A proline in a surface loop of SlyD, a bacterial FKBP-type peptidyl-prolyl cis-trans isomerase, lay at the heart of the site for an 81-residue minibinder. Every structure and every effect on binding described here was computed by a predictive model, and none was measured.

Target sequence: MRLVNRDDRLAIRYRILDQNGVVVEDSDDEPVVISLGDNILPSAVNQALLGQRVGDELRLSINASDEAFGSYDENMIQLLARNEFADVGEISVGMLLEFSMPNGEALAGYVTAIDDEEVSVDFNHPLIGRDCVYEICLVGFADSDCSGAL

Starting binder sequence: GIRLFIEAAREFLKLLKESSDKEEADLAMRLFQIYLVEKGIKKGEKYIKNLEEKIKNYSEKKREETKKFIKVMKKFVEAAR

Structure prediction before any mutation:
């Protein structure tokens, strides 16, 4: 029975849960291929995968210091001119706004402050600086090949 | 472009003022909205169905309060269509 080693490539499914056990991020329907040395997963998750077997499921509380969603970035707080919101009606502190980027990507921003001239919008993920839960299923080993991806 | 879910957002803020745990409710709704925005409507609907199943194990008070937030989540989904 093969056990996970430090240099293995793994096919996994994962979910990240908030404090209420609700899924906030996941690998979707297809396994993703990761290498344990690539710093894609939090250090605690990499450590827990060592010695596991295919079919094993892990559930880990991940400390905020492992930075699963990165670190808080002051540059992710944007000041937008009040007139950019002229067409959207009354806004209030605490609202989440959806921004459509030129590349088609949608981003969520949280209104932190409003004054006569500007709206302050925070694009940092709300789990930055908070604990979360990883649930991981080891689906298999990806020996030299991605799990079906070309 | 900027898209606002104004009506649903106002309802959320009203419920938040009445919430027994404002910090928890605010975080949960922010996470849901990010999930809906980034993963799309089908994932948002699945999120709601999963939450409806989870609340069956909550205390009566928490379950009833969470049902109010679920109604608002559904309005966010409809606004996203």
């Amino acid at each position: 029975m093969r056990l996970v080693n430090r240099d293995d490539r793994l096919a996994i499914r994962y979910r990240i849960l908030d404090q209420n056990g609700v899924v906030v991020e996941d690998s979707d329907d297809e396994p993703v291929v990761i290498s344990l040395g690539d710093n894609i997963l939090p250090s605690a998750v990499n450590q827990a995968l060592l010695g596991q077997r295919v079919g094993d499921e892990l559930r880990l509380s991940i400390n905020a210091s492992d930075e699963a969603f990165g670190s808080y970035d002051e540059n992710m707080i944007q000041l937008l001119a009040r007139n950019e919101f002229a067409d959207v009606g009354e806004i209030s502190v605490g609202m989440l706004l959806e921004f459509s980027m030129p590349n088609g990507e949608a981003l969520a921003g949280y209104v932190t402050a409003i004054d006569d001239e500007e709206v302050s919008v925070d694009f940092n993920h709300p789990l930055i600086g908070r604990d979360c839960v990883y649930e991981i299923c080891l689906v298999g080993f990806a020996d030299s090949d991605c799990s079906g991806a070309l | 472009g900027i898209r606002l879910f104004i009506e649903a957002a106002r309802e959320f803020l009203k419920l938040l003022k009445e919430s027994s745990d404002k910090e928890e409710a605010d975080l949960a709704m922010r996470l849901f909205q990010i999930y809906l925005v980034e993963k799309g409507i089908k994932k948002g609907e699945k999120y709601i169905k999963n939450l409806e199943e989870k609340i069956k194990n909550y205390s009566e008070k928490k379950r009833e309060e969470t049902k109010k937030f679920i109604k608002v989540m559904k309005k966010f989904v409809e606004a996203a269509r």

The binder's second helix covered that proline, target P126. Its short opening strand paired with target E98 and S100, its first helix rested on target M95, and its third helix reached target V22, D26 and D28.

Round 1 tested Y35R+K54A. In the second helix, Y35 had rested against target V24 and E25, and in the third, K54 had touched target G21. The variant ranked far lower than the start and could not be placed reliably on the target. A long, charged side chain may fit poorly at position 35, although the substitutions were not tested separately.

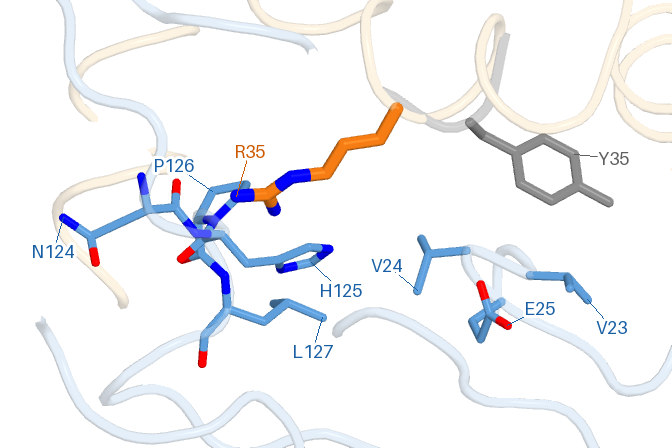
Y35R overlaid on the earlier pose near target V24 and E25, with the old side chain gray, the new one orange and target residues blue. These views use one predicted model apiece and draw its polar contacts as dashes; only those that persist from model to model count as bonds in the text.

Round 2 applied L4A+A9N+E24D to the start. The loop residue L4 had contacted target V88, I91 and L97, A9 in the first helix had touched target M95, and E24 in the second had hydrogen-bonded to target N20. Predicted binding was far stronger, making this the best design so far. A4 still touched target V88, D24 kept the hydrogen bond, and binder I6 settled against target G89 and I91. N9 added a hydrogen bond to the backbone of target L96. An amide that satisfies a strand's exposed backbone is a plausible contributor, but the gain belonged to the set.

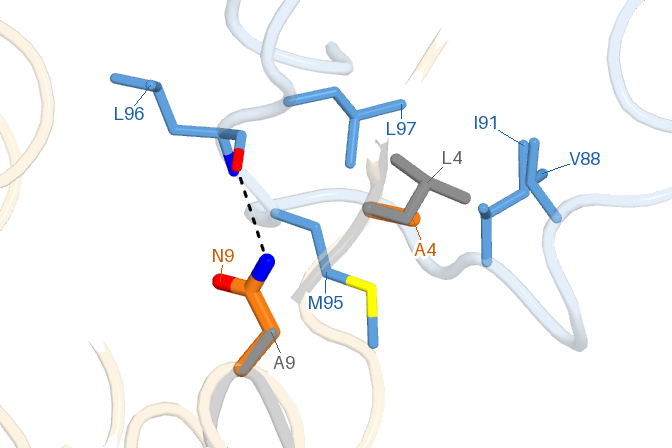
L4A and A9N with target V88, I91, M95, L96 and L97.

Round 3 added I2V+N9V+L27M to that design. The strand residue I2 had nestled among target E84, F85, V88, L97 and F99, N9 had bonded to target L96, and L27 had covered target P126 and R130. The variant ranked far lower, and no dependable binding mode emerged. A smaller hydrophobic anchor and the missing amide were both possible causes.

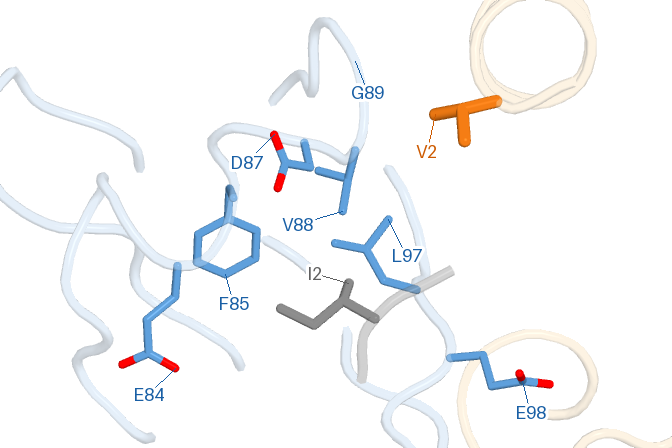
I2V overlaid on the earlier pose near target E84, F85, V88 and L97.

In round 4, D26L+K43N replaced a second-helix aspartate that grazed target Y110 and a third-helix lysine that formed salt bridges with target D26 and D28. Predicted binding was essentially unchanged, and neither substitution was kept. L26 lay against target Y110, while N43 only brushed target D28, so added packing may have offset the lost charge pairing.

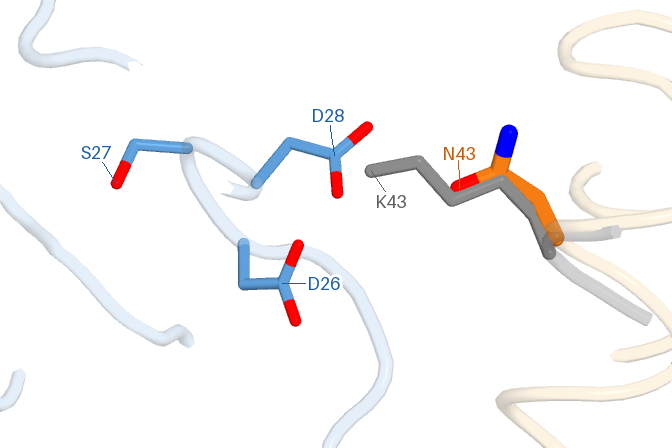
K43N with target D26, S27 and D28.

Round 5 combined L13M+D24L+K39Y. L13 had sat on target G94 and M95, D24 had bonded to target N20, and K39 had paired with target E25. The combination was expected to reduce affinity greatly. Each new side chain made only glancing contact, suggesting that hydrophobic bulk did not make up for the lost polar interactions.

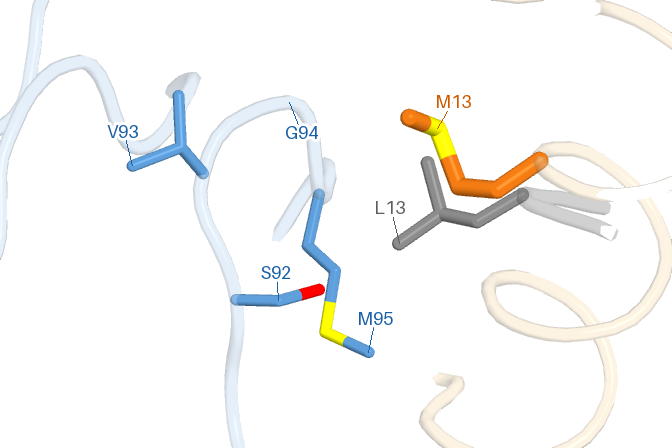
L13M with target V93, G94 and M95.

Round 6 tried G1Y+Y58H. G1 had shared a backbone hydrogen bond with target S100, and the loop residue Y58 had skimmed target N20. This variant ranked lower. Y1 kept the backbone bond and also leaned on target S100, whereas H58 found no lasting partner. These contacts did not clearly explain the decline.

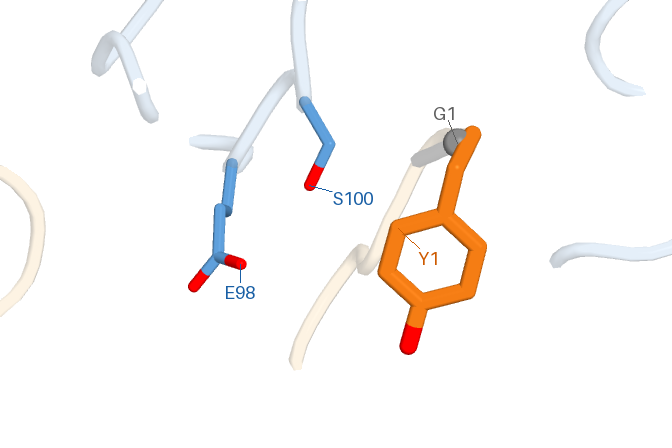
G1Y with target E98 and S100.

Round 7 altered the third helix with K43R+K54A. K43 had paired with target D26 and D28, and K54 had touched target G21. The pair was expected to enhance affinity and was carried forward. R43 hydrogen-bonded to the backbone of target V24, and A54 met target V22. Binder Y35 and N50 also gained bonds to the backbone of target V24 and V23, respectively, so the helices may have seated better along that strand.

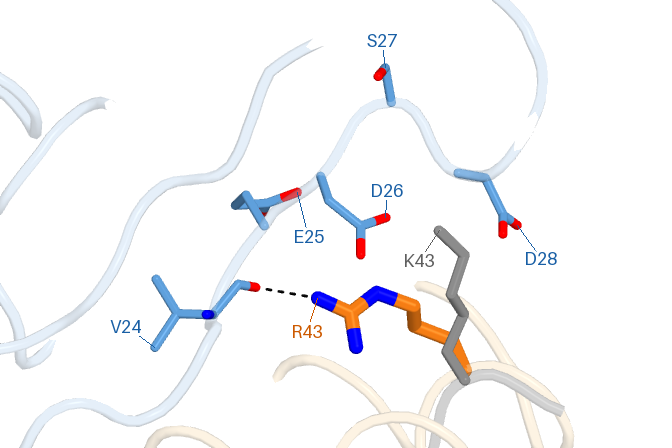
K43R with target V24, D26 and D28.

In round 8, Y35N+E38N changed the second helix. Y35 had contacted target V24 and bonded to its backbone, while E38 had touched target L107 and bonded to the backbone of target A108. The substitutions were predicted to stabilize the complex and joined the best design so far. Both asparagines preserved the backbone bonds, and salt bridges formed from binder K39 to target E25 and from binder R43 to target D26. Compact, neutral amides perhaps suited this acidic surface and let their neighbors settle.

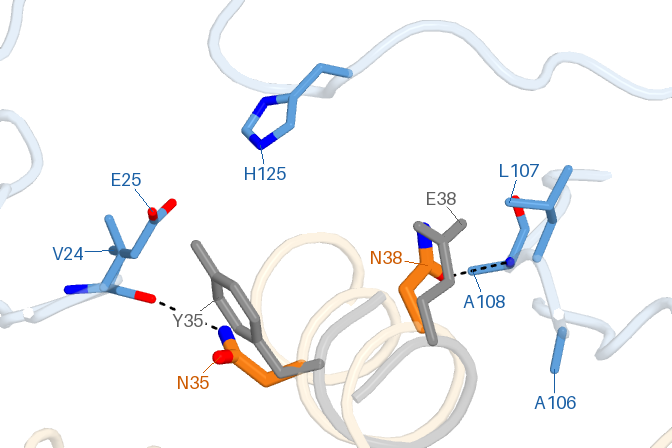
Y35N and E38N with target V24, E25, L107 and A108.

Round 9 introduced I2K+L27Y. I2 had occupied the patch formed by target E84, F85, V88 and F99, and L27 had lain over target P126 and R130. The variant was expected to be a weaker binder. Y27 gained contacts, including a hydrogen bond to target D18, but K2 made no sustained contact. The largely nonpolar patch probably disfavored a charged side chain.

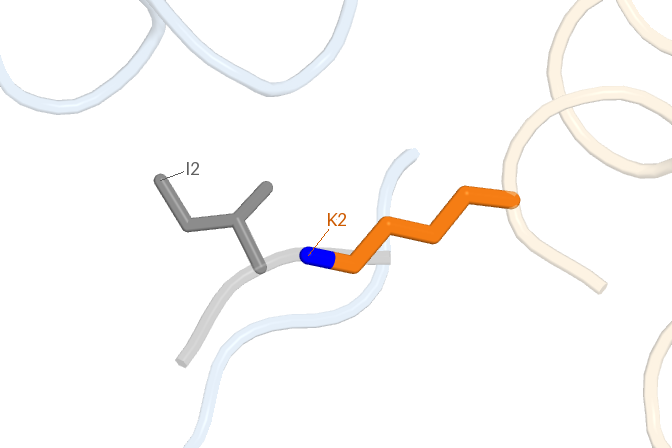
I2K, with the old binder superimposed on the new pose.

Round 10 examined Q33F+K39Q+R43Y. Q33 in the second helix had touched target L96, K39 had paired with target E25, and R43 with target D26 and D28. Predicted binding was far weaker. The binder adopted a different pose, with F33 grazing target E105, Q39 disengaged and Y43 against target E25. Removing both positive charges may have released it from the acidic stretch.

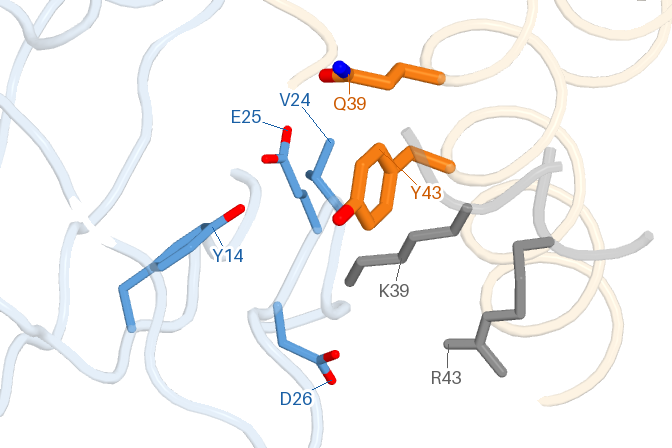
R43Y and K39Q near target V24, E25 and D26, with the old binder superimposed on the new pose.

Round 11 made I2F+N9I, replacing the isoleucine beside target F85 and F99 and the asparagine bonded to target L96. The pair was predicted to destabilize the complex severely. F2 lay against target D87 and V88, and the opening strand lost its backbone pairing. I9 still touched target M95, but its side chain could not hydrogen-bond, which may have loosened this end of the binder.

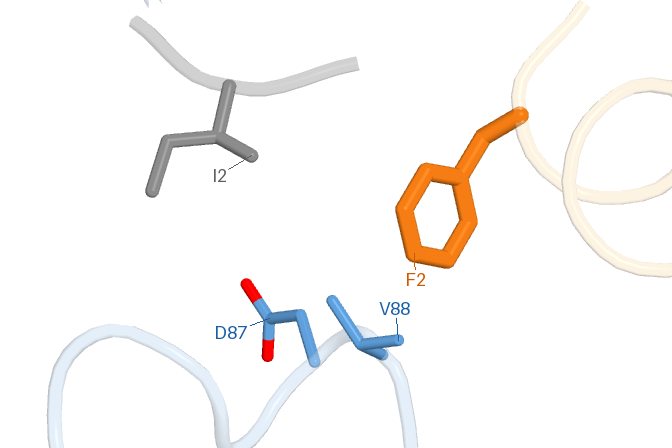
I2F near target D87 and V88, with the old binder superimposed on the new pose.

In round 12 the substitutions were R3N+F12S+D24L. R3 had held target E98 through both backbone pairing and a salt bridge, F12 had contacted target L96, and D24 had bonded to target N20. The variant ranked far lower, and its placement was uncertain. D24L had now appeared in two large declines, though lost charge or aromatic packing could equally explain this one.

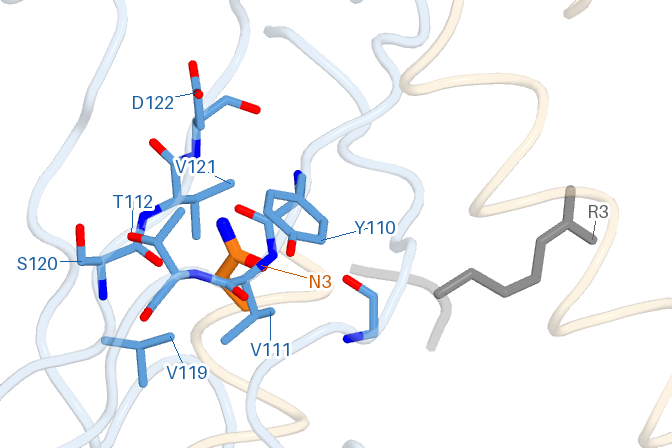
R3N overlaid on the earlier pose, with target M95, Y110 and D122.

Round 13 tested Q33F+I34Y+R43K. Q33 had rested on target L96, I34 on target H125 and P126, and R43 had bridged target D26 and D28. The ranking hardly moved, and the variant was set aside. F33 spread across target L96, L97, E98 and A108, Y34 kept the isoleucine's partners, and K43 paired with target D28. This tolerance of F33 suggested that the lost charges had mattered more in round 10.

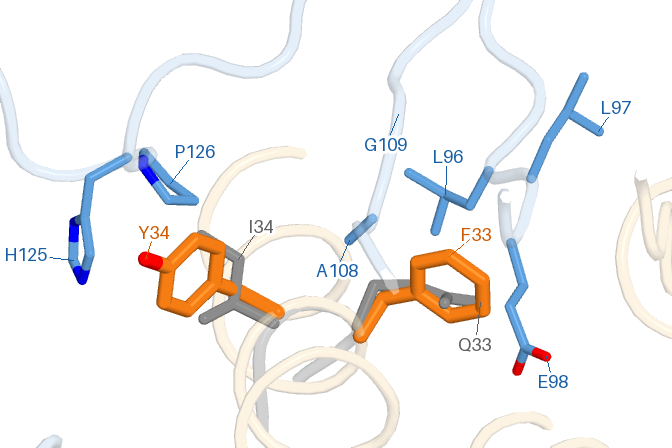
Q33F and I34Y with target L96, E98, A108, H125 and P126.

Round 14 brought I6S+D26I+R43K. I6 had touched target G89, binder D26 had skimmed target Y110, and R43 had engaged target D26 and D28. Expected affinity stayed about level, so nothing was carried forward. S6 merely brushed target V88, I26 met target Y110, and K43 retained the salt bridge to target D28. Small gains and losses may have cancelled.

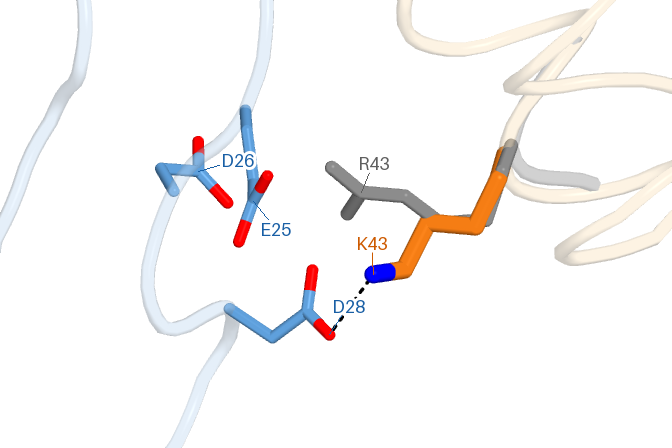
R43K with target E25, D26 and D28.

Round 15 used I2F+D26Y, at the isoleucine in the patch around target F85 and the aspartate at the edge of target Y110. Predicted binding was about the same, and the best design so far stood. F2 kept the isoleucine's partners, while Y26 touched target G94, L96 and Y110 and bonded to the backbone of that glycine. The patch could evidently accept phenylalanine, making N9I the likelier culprit in round 11.

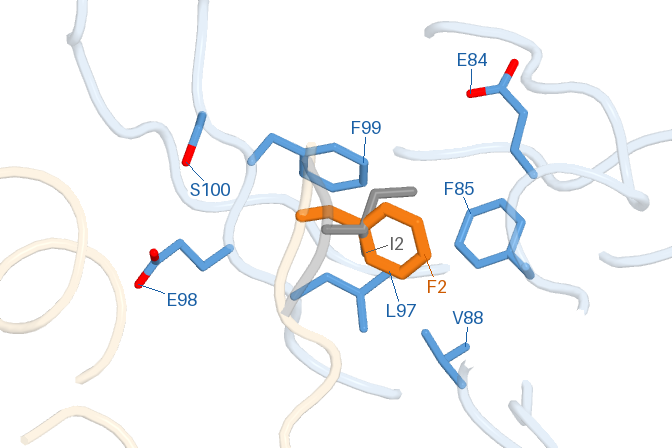
I2F with target E84, F85, V88 and F99.

Round 16 tried L51D+A54S+K62L. L51 and A54 had both covered target V22, and K62 in the fourth helix had hydrogen-bonded to target N20. The variant was expected to be a much weaker binder and had no reliable position on the target. Polar groups beside a valine may have been costly to bury, and leucine could not replace the lysine's bond.

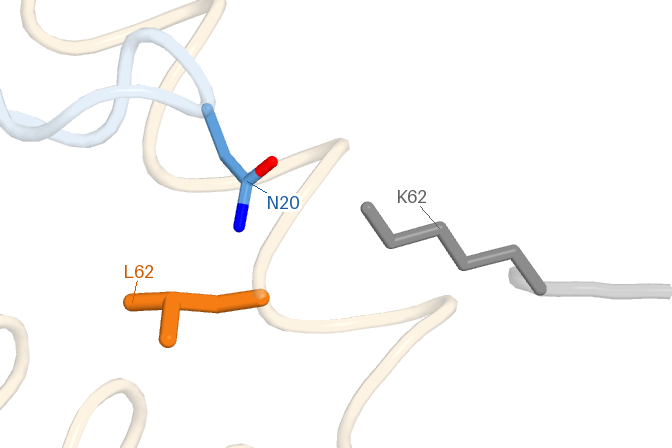
K62L overlaid on the earlier pose near target N20.

In round 17, F12L+F76V reduced two aromatic side chains. F12 in the first helix had pressed against target L96, which F76 in the fourth only just reached. Predicted binding was weaker. Neither replacement held a steady contact with the target, probably because they were too short, although poorer packing within the binder was also possible.

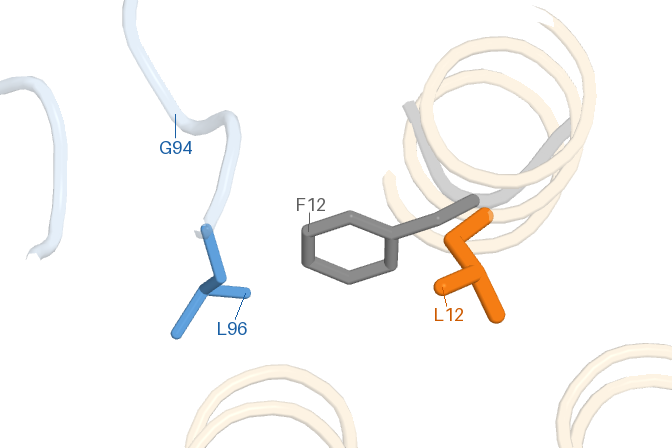
F12L with target G94 and L96.

Round 18 combined E23D+R30M+L51H. E23 had formed a salt bridge with target R130, and L51 had touched target V22. R30 had lain across target Y110 and P126 while bonding to the backbone of target N124. The variant ranked far lower, with no trustworthy model of the complex. As in round 16, a more polar residue replaced L51, but the shorter acid or the missing arginine could also have been responsible.

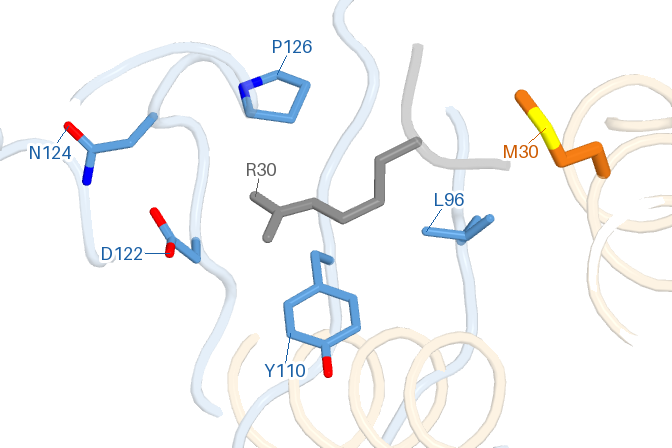
R30M overlaid on the earlier pose near target Y110, N124 and P126.

The best design overall came from round 8. It carried L4A+A9N+E24D+Y35N+E38N+K43R+K54A and ranked far higher than the start, with a confidently predicted interface.

Final binder sequence: GIRAFIEANREFLKLLKESSDKEDADLAMRLFQINLVNKGIKRGEKYIKNLEEAIKNYSEKKREETKKFIKVMKKFVEAAR

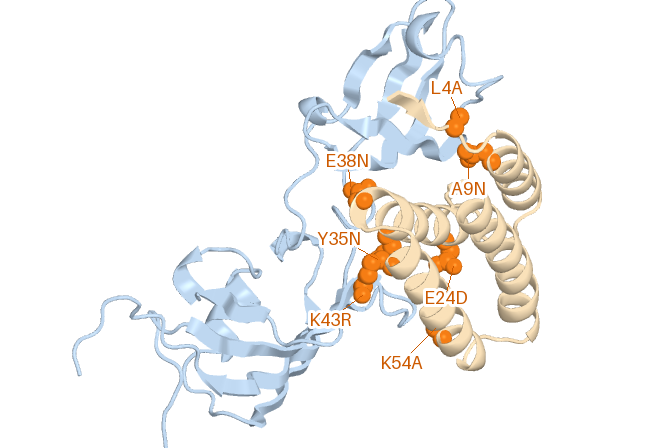
The whole final complex, with the target pale blue, the binder pale orange and the side chains that differ from the start as orange spheres.

The predictions favored a binder that combined hydrophobic cover with hydrogen bonds to SlyD's exposed backbone. The opening strand paired with target E98 and S100 and placed isoleucine or phenylalanine at position 2 against target F85 and F99. Binder F12 covered target L96, binder L27, L31 and I34 surrounded target P126, and binder L51 and A54 shielded target V22. Asparagines at positions 9, 35 and 38 bonded to the backbone of target L96, V24 and A108, and aspartate at 24 bonded to target N20. Lysine at 39 and arginine or lysine at 43 complemented the acidic stretch of target E25, D26 and D28.

Because substitutions always came in groups, the preferences at single positions remain inferences. The predictions disfavored combinations that put a charge at position 2, an aliphatic residue at 9 or 24, a smaller residue at 12, arginine at 35 or a polar residue at 51, or that removed the positive charges at both 39 and 43. Extra bulk at 26, 33 or 34 could be accommodated, but it brought no gain in predicted affinity.